# Antibody Fv mutations against the His-Xaa-Ser system protein HxsD

Target, HxsD from Chlamydiota: MKKTIKELEDNRLLLCLKKEVYTTEAIYASTYKFTKKCTIFIDPLDDQTLGIYFELKLASSNEELMIIAKDFCNELIEQQLRITLEKKFSNLKEVIVKQAFSPISNIKSYIKNE

Starting Fv, with each chain numbered sequentially: VH: QVQLQQSGAELVKPGASVKLSCKASGYTFTSWRIYWVKQRPGQGLEWIGEIFPDDGKTNFNEKFKSKATLTVDKSSSTAYMQLSSLTSEDSAVYYCTRRFPLSYWGQGTLVTVSA VL: DIQMTQSPASLSVSVGETVTITCRASENLMGQLAWYQQKQGKSPQLLVYAASRLADGVPSRFSGSGSGTQYSLKINSLQSEDFGSYYCQHSVEIERTFGGGTKLEIK

Backbone model:
């Protein structure tokens, strides 16, 4: 079970996410779009499960919270993809920089020795 | 109004057990975890563990896993912590708290372990 | 277990000064850090959660910041009611460790 959504009282909702499926980095990155409308609190529920609590800042319905929780889950998938691609691109960028600046490091050595 | 009302001070002998209570009011007791915190005189805060009243599931600081037992009574909206095999190191104020989203803390229960 | 090192352990300051308290963790906390205030003889109260979010009713002179392994609580223009002890706490893993505390005293 990758995720579970639990409605709580007082315009609150708990989203339970499996840490083996959803990285903590992606979860935190996904919160930013929702902080205007929601107070978001992240807390581990057990060794394998991270809890995401949502509370609307303005009183509304549980239906609005459910829509926000589903939108958060969609944002989470996008953030996981983005982070994975950034790691691949960062490795490639590092290789390109090393190739481009090898002659520059030799130039620095000449300047110091002269 | 959310309140966590804790039981009164305890004076107990080494080796005994004590059961502390934390009665919740002003919210749906089963919706939120209850956390327990220890503070020895003049010292900092230590997280003991937590219980989810809905299903009774607990999580503990490893240091306290054999010392503390957490239970709830849903019908009275009361959380309990039993401390066993008391020593002078267990003399402290013990707090119950509902941490999220608004922090509500009980007033604390002083436990004094004295021969 | 994640170890939390809080500094300074105590600080003597005057009303109106700006204070910064730091908390260092042995591991990346990913912003899952809270700050608590405890006045003499009182229960702790939440000031900051998620590293930088003020709890309801907390004055704007308090601010939290930080990322990774290092976090700070800043108190601008200290008021007389701000004296007491301050604790950081992480919630990255099940064992939610507190920092050792910072006692803030009037000079």
């Amino acid at each position: 079970m990758k995720k579970t959504i639990k409605e709580l009282e007082d315009n609150r909702l708990l989203l339970c996410l499996k840490k083996e499926v959803y990285t903590t980095e992606a979860i935190y990155a996904s919160t930013y779009k929702f902080t205007k409308k929601c107070t978001i609190f992240i807390d581990p529920l057990d060794d394998q499960t991270l809890g995401i609590y949502f509370e609307l800042k303005l009183a509304s319905s549980n239906e609005e919270l459910m829509i926000i929780a589903k939108d958060f889950c969609n944002e989470l998938i996008e953030q996981q993809l983005r982070i994975t691609l950034e790691k691949k691109f960062s490795n490639l960028k590092e290789v390109i920089v090393k190739q481009a600046f090898s002659p520059i490091s030799n130039i620095k050595s000449y300047i110091k020795n002269e | 109004q959310v309140q966590l009302q804790q039981s009164g001070a305890e004076l107990v002998k080494p080796g005994a057990s004590v059961k502390l209570s934390c009665k919740a009011s002003g919210y749906t007791f089963t919706s939120w975890r209850i956390y327990w915190v220890k503070q020895r005189p003049g010292q900092g805060l230590e997280w003991i563990g937590e219980i989810f009243p809905d299903d009774g599931k607990t999580n503990f600081n490893e240091k306290f896993k054999s010392k503390a037992t957490l239970t709830v009574d849903k019908s009275s909206s009361t959380a309990y912590m039993q401390l066993s095999s008391l020593t002078s190191e267990d003399s402290a104020v013990y707090y119950c708290t509902r941490r999220f989203p608004l922090s509500y803390w009980g007033q604390g229960t002083l436990v004094t372990v004295s021969a | 277990d994640i170890q939390m090192t809080q500094s300074p352990a105590s600080l003597s300051v005057s009303v109106g000064e700006t204070v910064t308290i730091t908390c260092r963790a042995s591991e990346n906390l990913m912003g899952q850090l809270a700050w608590y205030q405890q006045k003499q003889g009182k229960s702790p109260q939440l000031l900051v959660y998620a590293a930088s979010r003020l709890a309801d009713g907390v004055p704007s002179r308090f601010s939290g910041s930080g990322s990774g392994t290092q976090y700070s609580l800043k108190i601008n223009s200290l008021q007389s009611e701000d004296f007491g002890s301050y604790y950081c706490q992480h919630s990255v893993e099940i064992e939610r460790t507190f920092g050792g505390g910072t006692k803030l005293e009037i000079k």

All structures and binding outcomes were predicted, and none was measured.

## Candidate 1

The heavy Thr28Asp/light Tyr49Ser variant was predicted to bind less tightly than the starting design. In CDR-H1, Thr28 had hydrogen-bonded to target Glu9, whereas aspartate, perhaps repelled, only grazed it. The small serine gave up the framework tyrosine's packing against target Thr39.

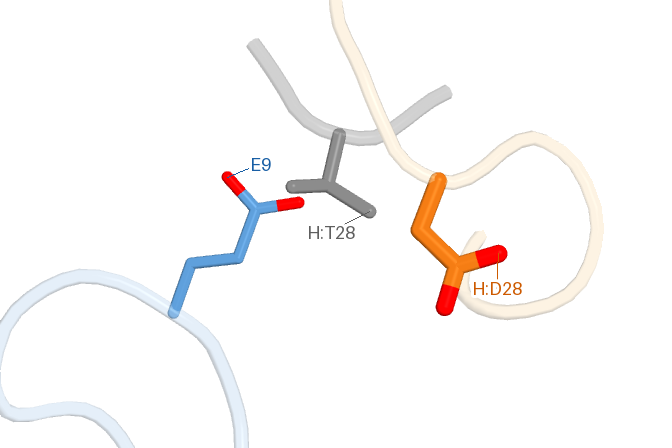
Heavy Thr28Asp beside target Glu9, with the old side chain gray, the new one orange and the target blue. Here and below, any dashes link polar atoms that lie close in one sampled model; the text follows the consensus of the predictions, so the two can differ.

## Candidate 2

For predicted binding, heavy Tyr27Asp/light Tyr49Phe was detrimental. Heavy residue 27 stayed marginal to target Glu9, while light Phe49 packed against target Thr39 and Phe41. Heavy Tyr35 lost its hydrogen bond to target Asp43, but other contacts formed, leaving the cause unclear.

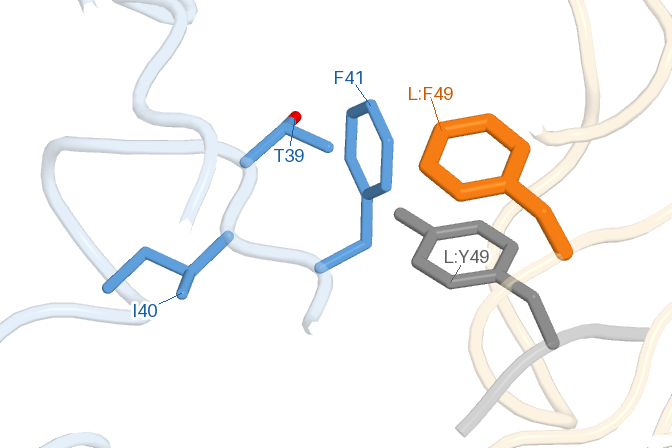
Light Tyr49Phe near target Thr39, Ile40 and Phe41.

## Candidate 3

Carrying light Arg96Tyr, the binder was expected to attach far less firmly. This CDR-L3 arginine had formed a salt bridge with target Asp43 and a hydrogen bond to the target Pro44 backbone. No reliable pose emerged with tyrosine, suggesting that arginine's charge and reach anchored the interface.

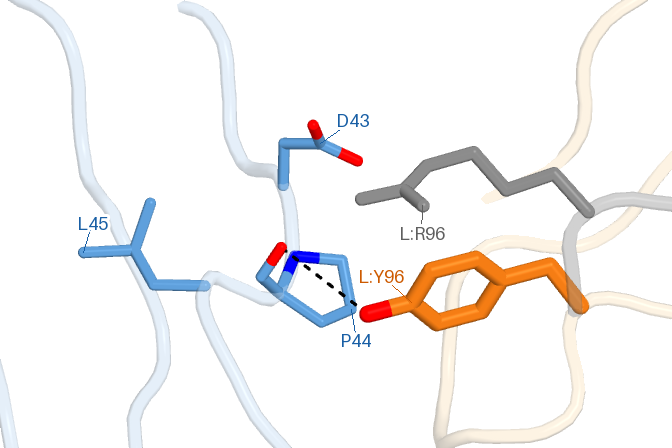
Light Arg96Tyr near target Asp43, Pro44 and Leu45.

## Candidate 4

The heavy Arg99Tyr/light Glu93Pro variant was predicted to bind far less tightly than the best design so far. Arg99 in CDR-H3 had contacted target Phe41 and paired with Asp43, while light Glu93 only brushed target Pro44. Proline may have distorted CDR-L3, but the pose was too uncertain to tell.

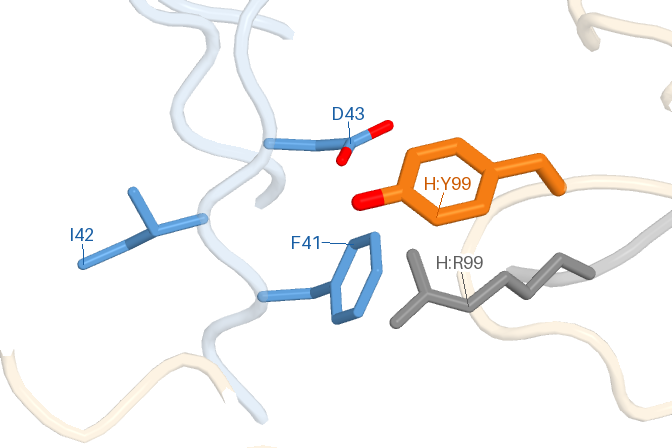
Heavy Arg99Tyr, laid onto the earlier pose, near target Phe41 and Asp43.

## Candidate 5

Heavy Thr28Phe/Tyr35Leu/Pro101Leu was detrimental to modelled binding. It removed hydroxyls from two residues that had hydrogen-bonded to target Glu9 and Asp43, and replaced a proline resting against target Arg12. The new contacts could not be assigned reliably.

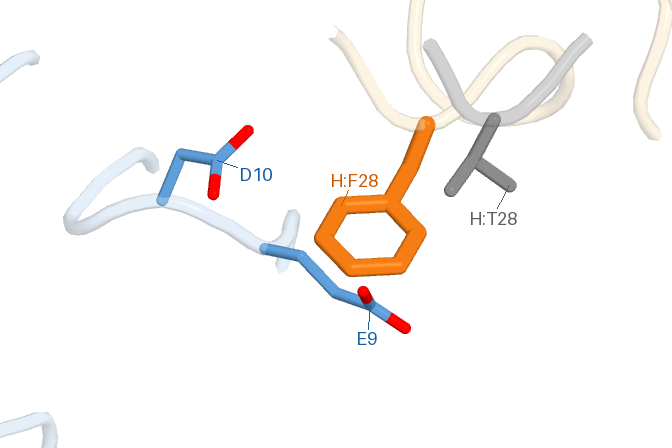
Heavy Thr28Phe near target Glu9 and Asp10.

## Candidate 6

With heavy Glu50Asp/Phe100Ala, the binder was expected to attach much less firmly. Position 50, previously near target Asp43, stayed acidic, while alanine removed the ring that had lain against target Phe41 and Tyr53. Lost hydrophobic packing was a plausible cause, although the pose was unresolved.

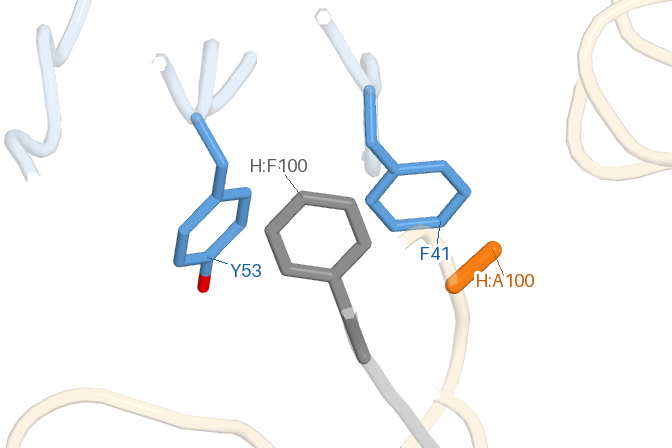
Heavy Phe100Ala near target Phe41 and Tyr53.

## Candidate 7

The variant combining heavy Pro101Leu with light Gly31Thr/Glu93Gly was predicted to bind far less tightly. The proline had packed against target Arg12, while the light residues had skimmed target Tyr28 and Pro44. No dependable pose emerged; exchanging proline and glycine residues may have altered the loop shapes.

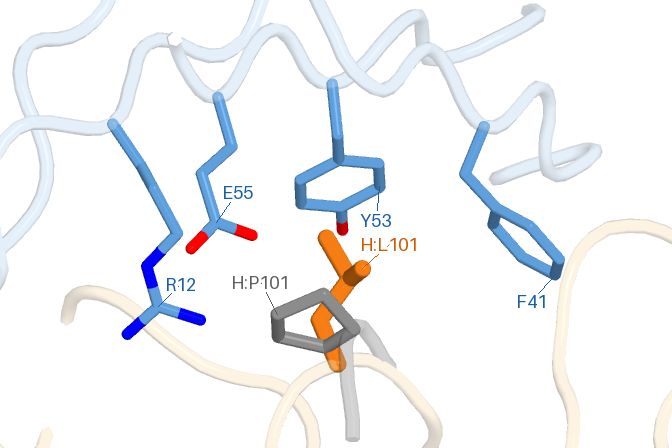
Heavy Pro101Leu near target Arg12, Phe41 and Tyr53.

## Candidate 8

As far as predicted binding went, heavy Arg99Glu with light Tyr49Trp/Arg53Asn was roughly neutral, so the starting design was kept. Heavy Glu99 replaced a salt bridge to target Asp43 with a like-charge approach, but hydrogen-bonded to target Tyr53. Heavy Arg33 took over the bridge, perhaps compensating. Light Trp49 still packed against target Thr39, and light Asn53 removed a positive charge near target Lys57.

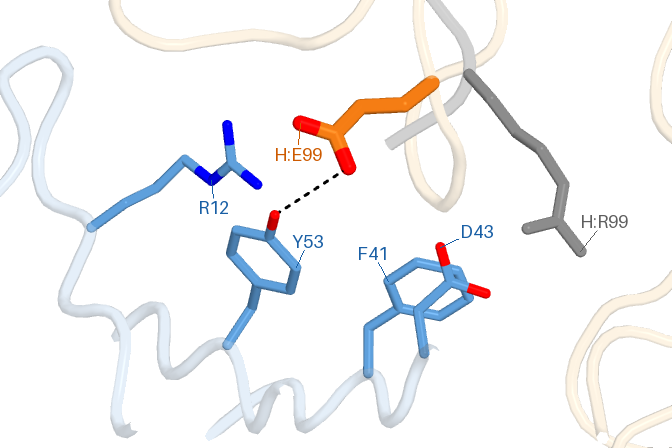
Heavy Arg99Glu near target Phe41, Asp43 and Tyr53.

## Candidate 9

Carrying heavy Trp32Tyr/Arg99Tyr and light Met30Arg, the binder was expected to attach more firmly, and it became the best design so far. In a shifted pose, heavy Tyr32 kept tryptophan's contact with target Leu8 and bonded to the Glu9 backbone, but left Arg12 and Tyr53. Heavy Tyr99 hydrogen-bonded to target Asp43 and packed against Tyr53, while heavy Arg33 supplied the salt bridge. Light Arg30 held target Tyr28 but released Thr24 and Glu25. Arg99Tyr had also appeared in candidate 4, so the accompanying mutations evidently mattered.

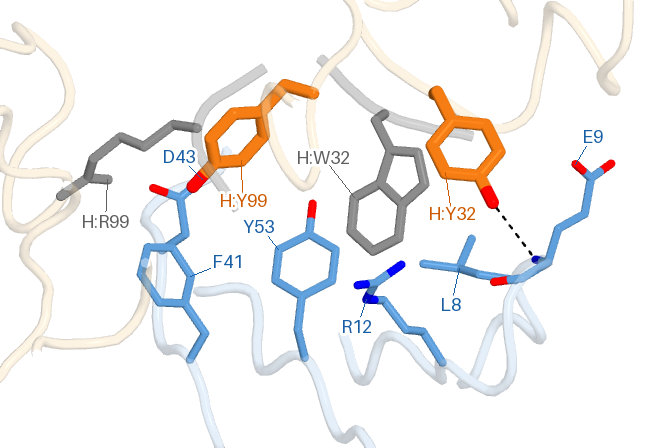
Heavy Trp32Tyr/Arg99Tyr near target Leu8, Glu9, Asp43 and Tyr53.

## Candidate 10

The heavy Arg33Lys/Phe100Pro variant was predicted to bind more tightly than candidate 9 and was carried forward. Lysine kept the bridge to target Asp43 but lost the hydrogen bond to Tyr53. Proline retained packing against target Phe41 and Tyr53, possibly while stiffening CDR-H3. As the pose shifted, target Arg12 lost contact with heavy residue 100 and met heavy Ser31 and Tyr32.

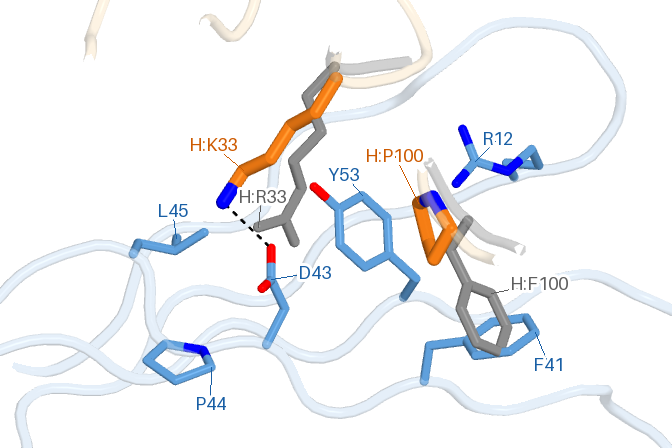
Heavy Arg33Lys/Phe100Pro near target Phe41, Asp43 and Tyr53, with the old binder laid onto the new pose.

## Candidate 11

For computed binding, heavy Tyr32Lys with light Ser91Ile/Arg96Gln was strongly detrimental. Heavy Lys32 paired with target Glu55 but brought positive charge beside target Arg12. Light Gln96 lost the bonds to target Asp43 and Pro44, a likely cost given candidate 3. Light residue 91 remained peripheral.

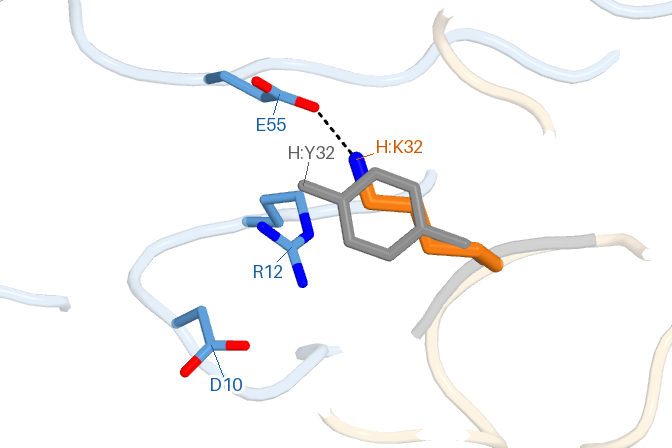
Heavy Tyr32Lys near target Asp10, Arg12 and Glu55.

## Candidate 12

With heavy Ser31Gly alone, the binder was expected to attach more firmly, and this became the best design so far. Glycine lost serine's hydrogen bond to the target Glu9 backbone but kept its own backbone bond to target Arg12. The contacts did not explain the gain; glycine may have eased strain in CDR-H1.

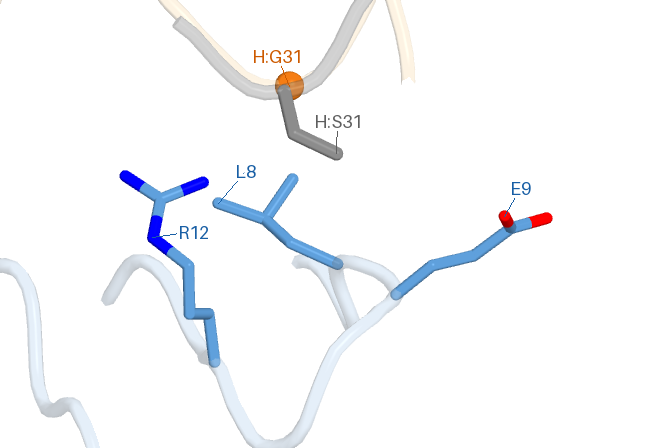
Heavy Ser31Gly near target Leu8, Glu9 and Arg12.

## Candidate 13

The light Val92Asp/Ile94Leu variant was predicted to bind far less tightly than candidate 12. In CDR-L3, aspartate lost valine's faint contacts with target Tyr28 and Pro44, and leucine kept target Pro44 but lost Asp46. The pose shifted, and heavy Gly31 no longer bonded to target Arg12.

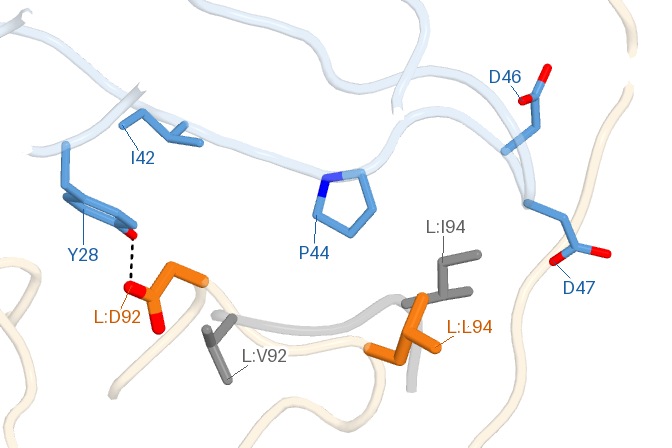
Light Val92Asp/Ile94Leu near target Tyr28, Pro44 and Asp46.

## Candidate 14

Heavy Tyr35Leu/light Ile94Leu was strongly detrimental to predicted binding. Local changes explained little: heavy Leu35 lost a marginal contact with target Asp43, and light Leu94 kept target Pro44 and Asp46 while adding Asp47. Losses between CDR-H2 and target Lys6, Leu14 and Leu45 may have mattered more.

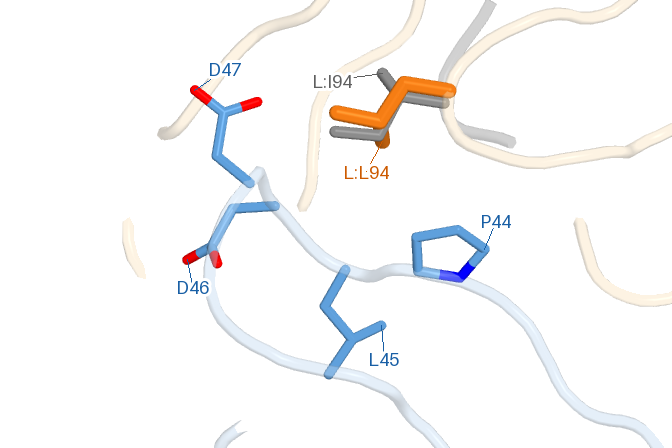
Light Ile94Leu near target Pro44, Asp46 and Asp47.

## Candidate 15

Carrying light Arg53Asn, the binder was expected to attach about as firmly, and the mutation was not kept. Asparagine removed a CDR-L2 positive charge near target Lys57 without forming a stable contact, suggesting that the repulsion had cost little.

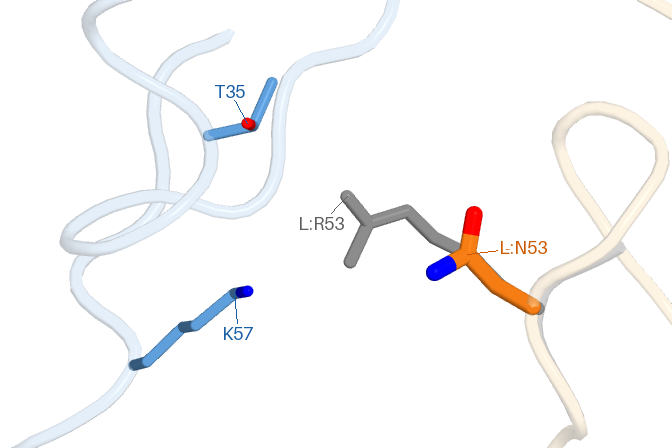
Light Arg53Asn near target Thr35 and Lys57.

## Candidate 16

The variant combining heavy Tyr32Glu with light Arg30Val/Glu93Met was predicted to bind much less tightly. Glutamate replaced tyrosine's packing and hydrogen bond to target Arg12 with a salt bridge, and heavy Gly31 lost its bond there. Light Val30 traded target Tyr28 for Glu25, while light Met93 stayed peripheral. The new charge pair apparently could not offset the losses.

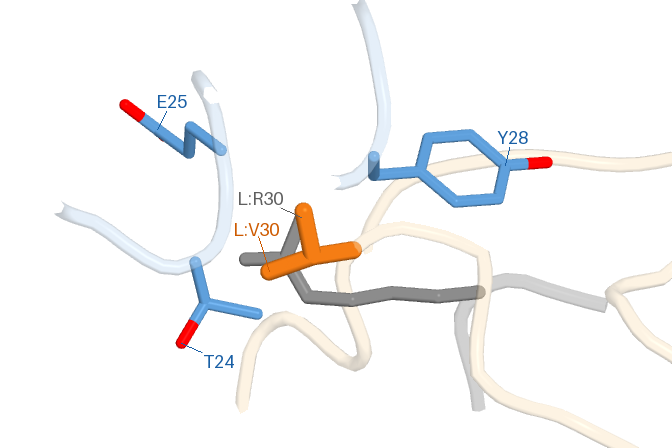
Light Arg30Val near target Thr24, Glu25 and Tyr28.

## Candidate 17

For modelled binding, heavy Tyr32Asp/Lys33Tyr with light Tyr49Phe was strongly detrimental. The heavy mutations removed the ring against target Arg12 and the charge paired with target Asp43, both plausible costs. Light Tyr49 had lain against target Phe41, but the variant could not be placed with confidence.

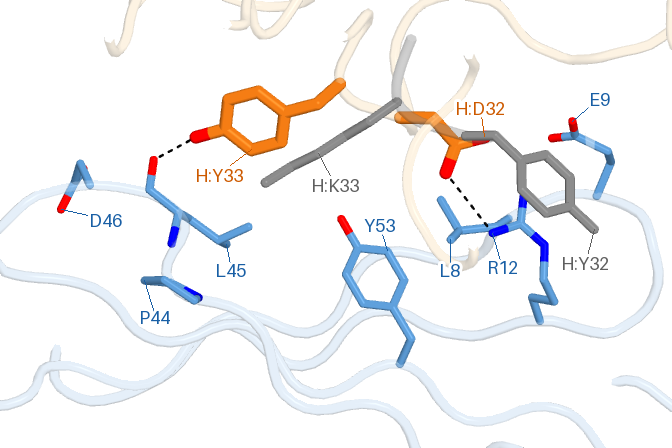
Heavy Tyr32Asp/Lys33Tyr near target Arg12, Pro44 and Tyr53.

## Final design and target preferences

Candidate 12 was the best overall, with a confidently modelled interface and far better predicted binding than the start. It carried heavy Ser31Gly/Trp32Tyr/Arg33Lys/Arg99Tyr/Phe100Pro and light Met30Arg.

Final sequence: VH: QVQLQQSGAELVKPGASVKLSCKASGYTFTGYKIYWVKQRPGQGLEWIGEIFPDDGKTNFNEKFKSKATLTVDKSSSTAYMQLSSLTSEDSAVYYCTRYPPLSYWGQGTLVTVSA VL: DIQMTQSPASLSVSVGETVTITCRASENLRGQLAWYQQKQGKSPQLLVYAASRLADGVPSRFSGSGSGTQYSLKINSLQSEDFGSYYCQHSVEIERTFGGGTKLEIK

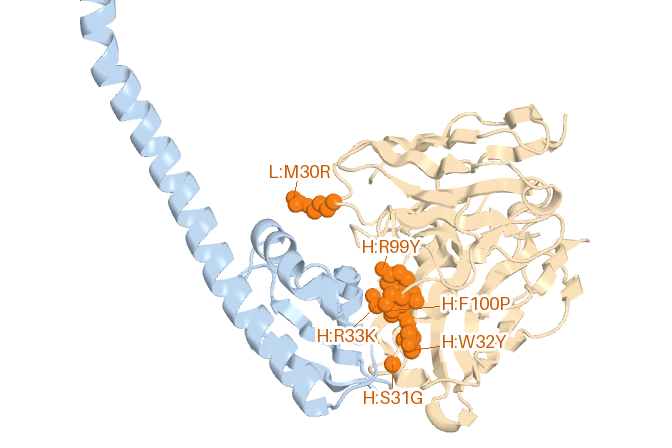
The final complex, with the target pale blue, the binder pale orange and the mutated side chains as orange spheres.

The predictions favored positive charges at light Arg96 and heavy Lys33 around target Asp43, with heavy Tyr99 packed alongside. Heavy Pro100 and Pro101 offered compact nonpolar surfaces to the target's Phe41 and Tyr53 patch. They also favored glycine at heavy 31, the only individually isolated gain, tyrosine at heavy 32 against target Arg12, and a neutral hydrogen-bonding residue at heavy 28 beside target Glu9. Light Arg30 and Gln32 covered target Tyr28, light Ile94 met target Pro44 and Asp46, and heavy Asp54 and Asp55 paired with target Lys6.

The clearest change to avoid was replacing light Arg96. Charged residues at heavy 32 and leucine at heavy 35, heavy 101 or light 94 were also disfavored in the predictions, although each was tested only in combination.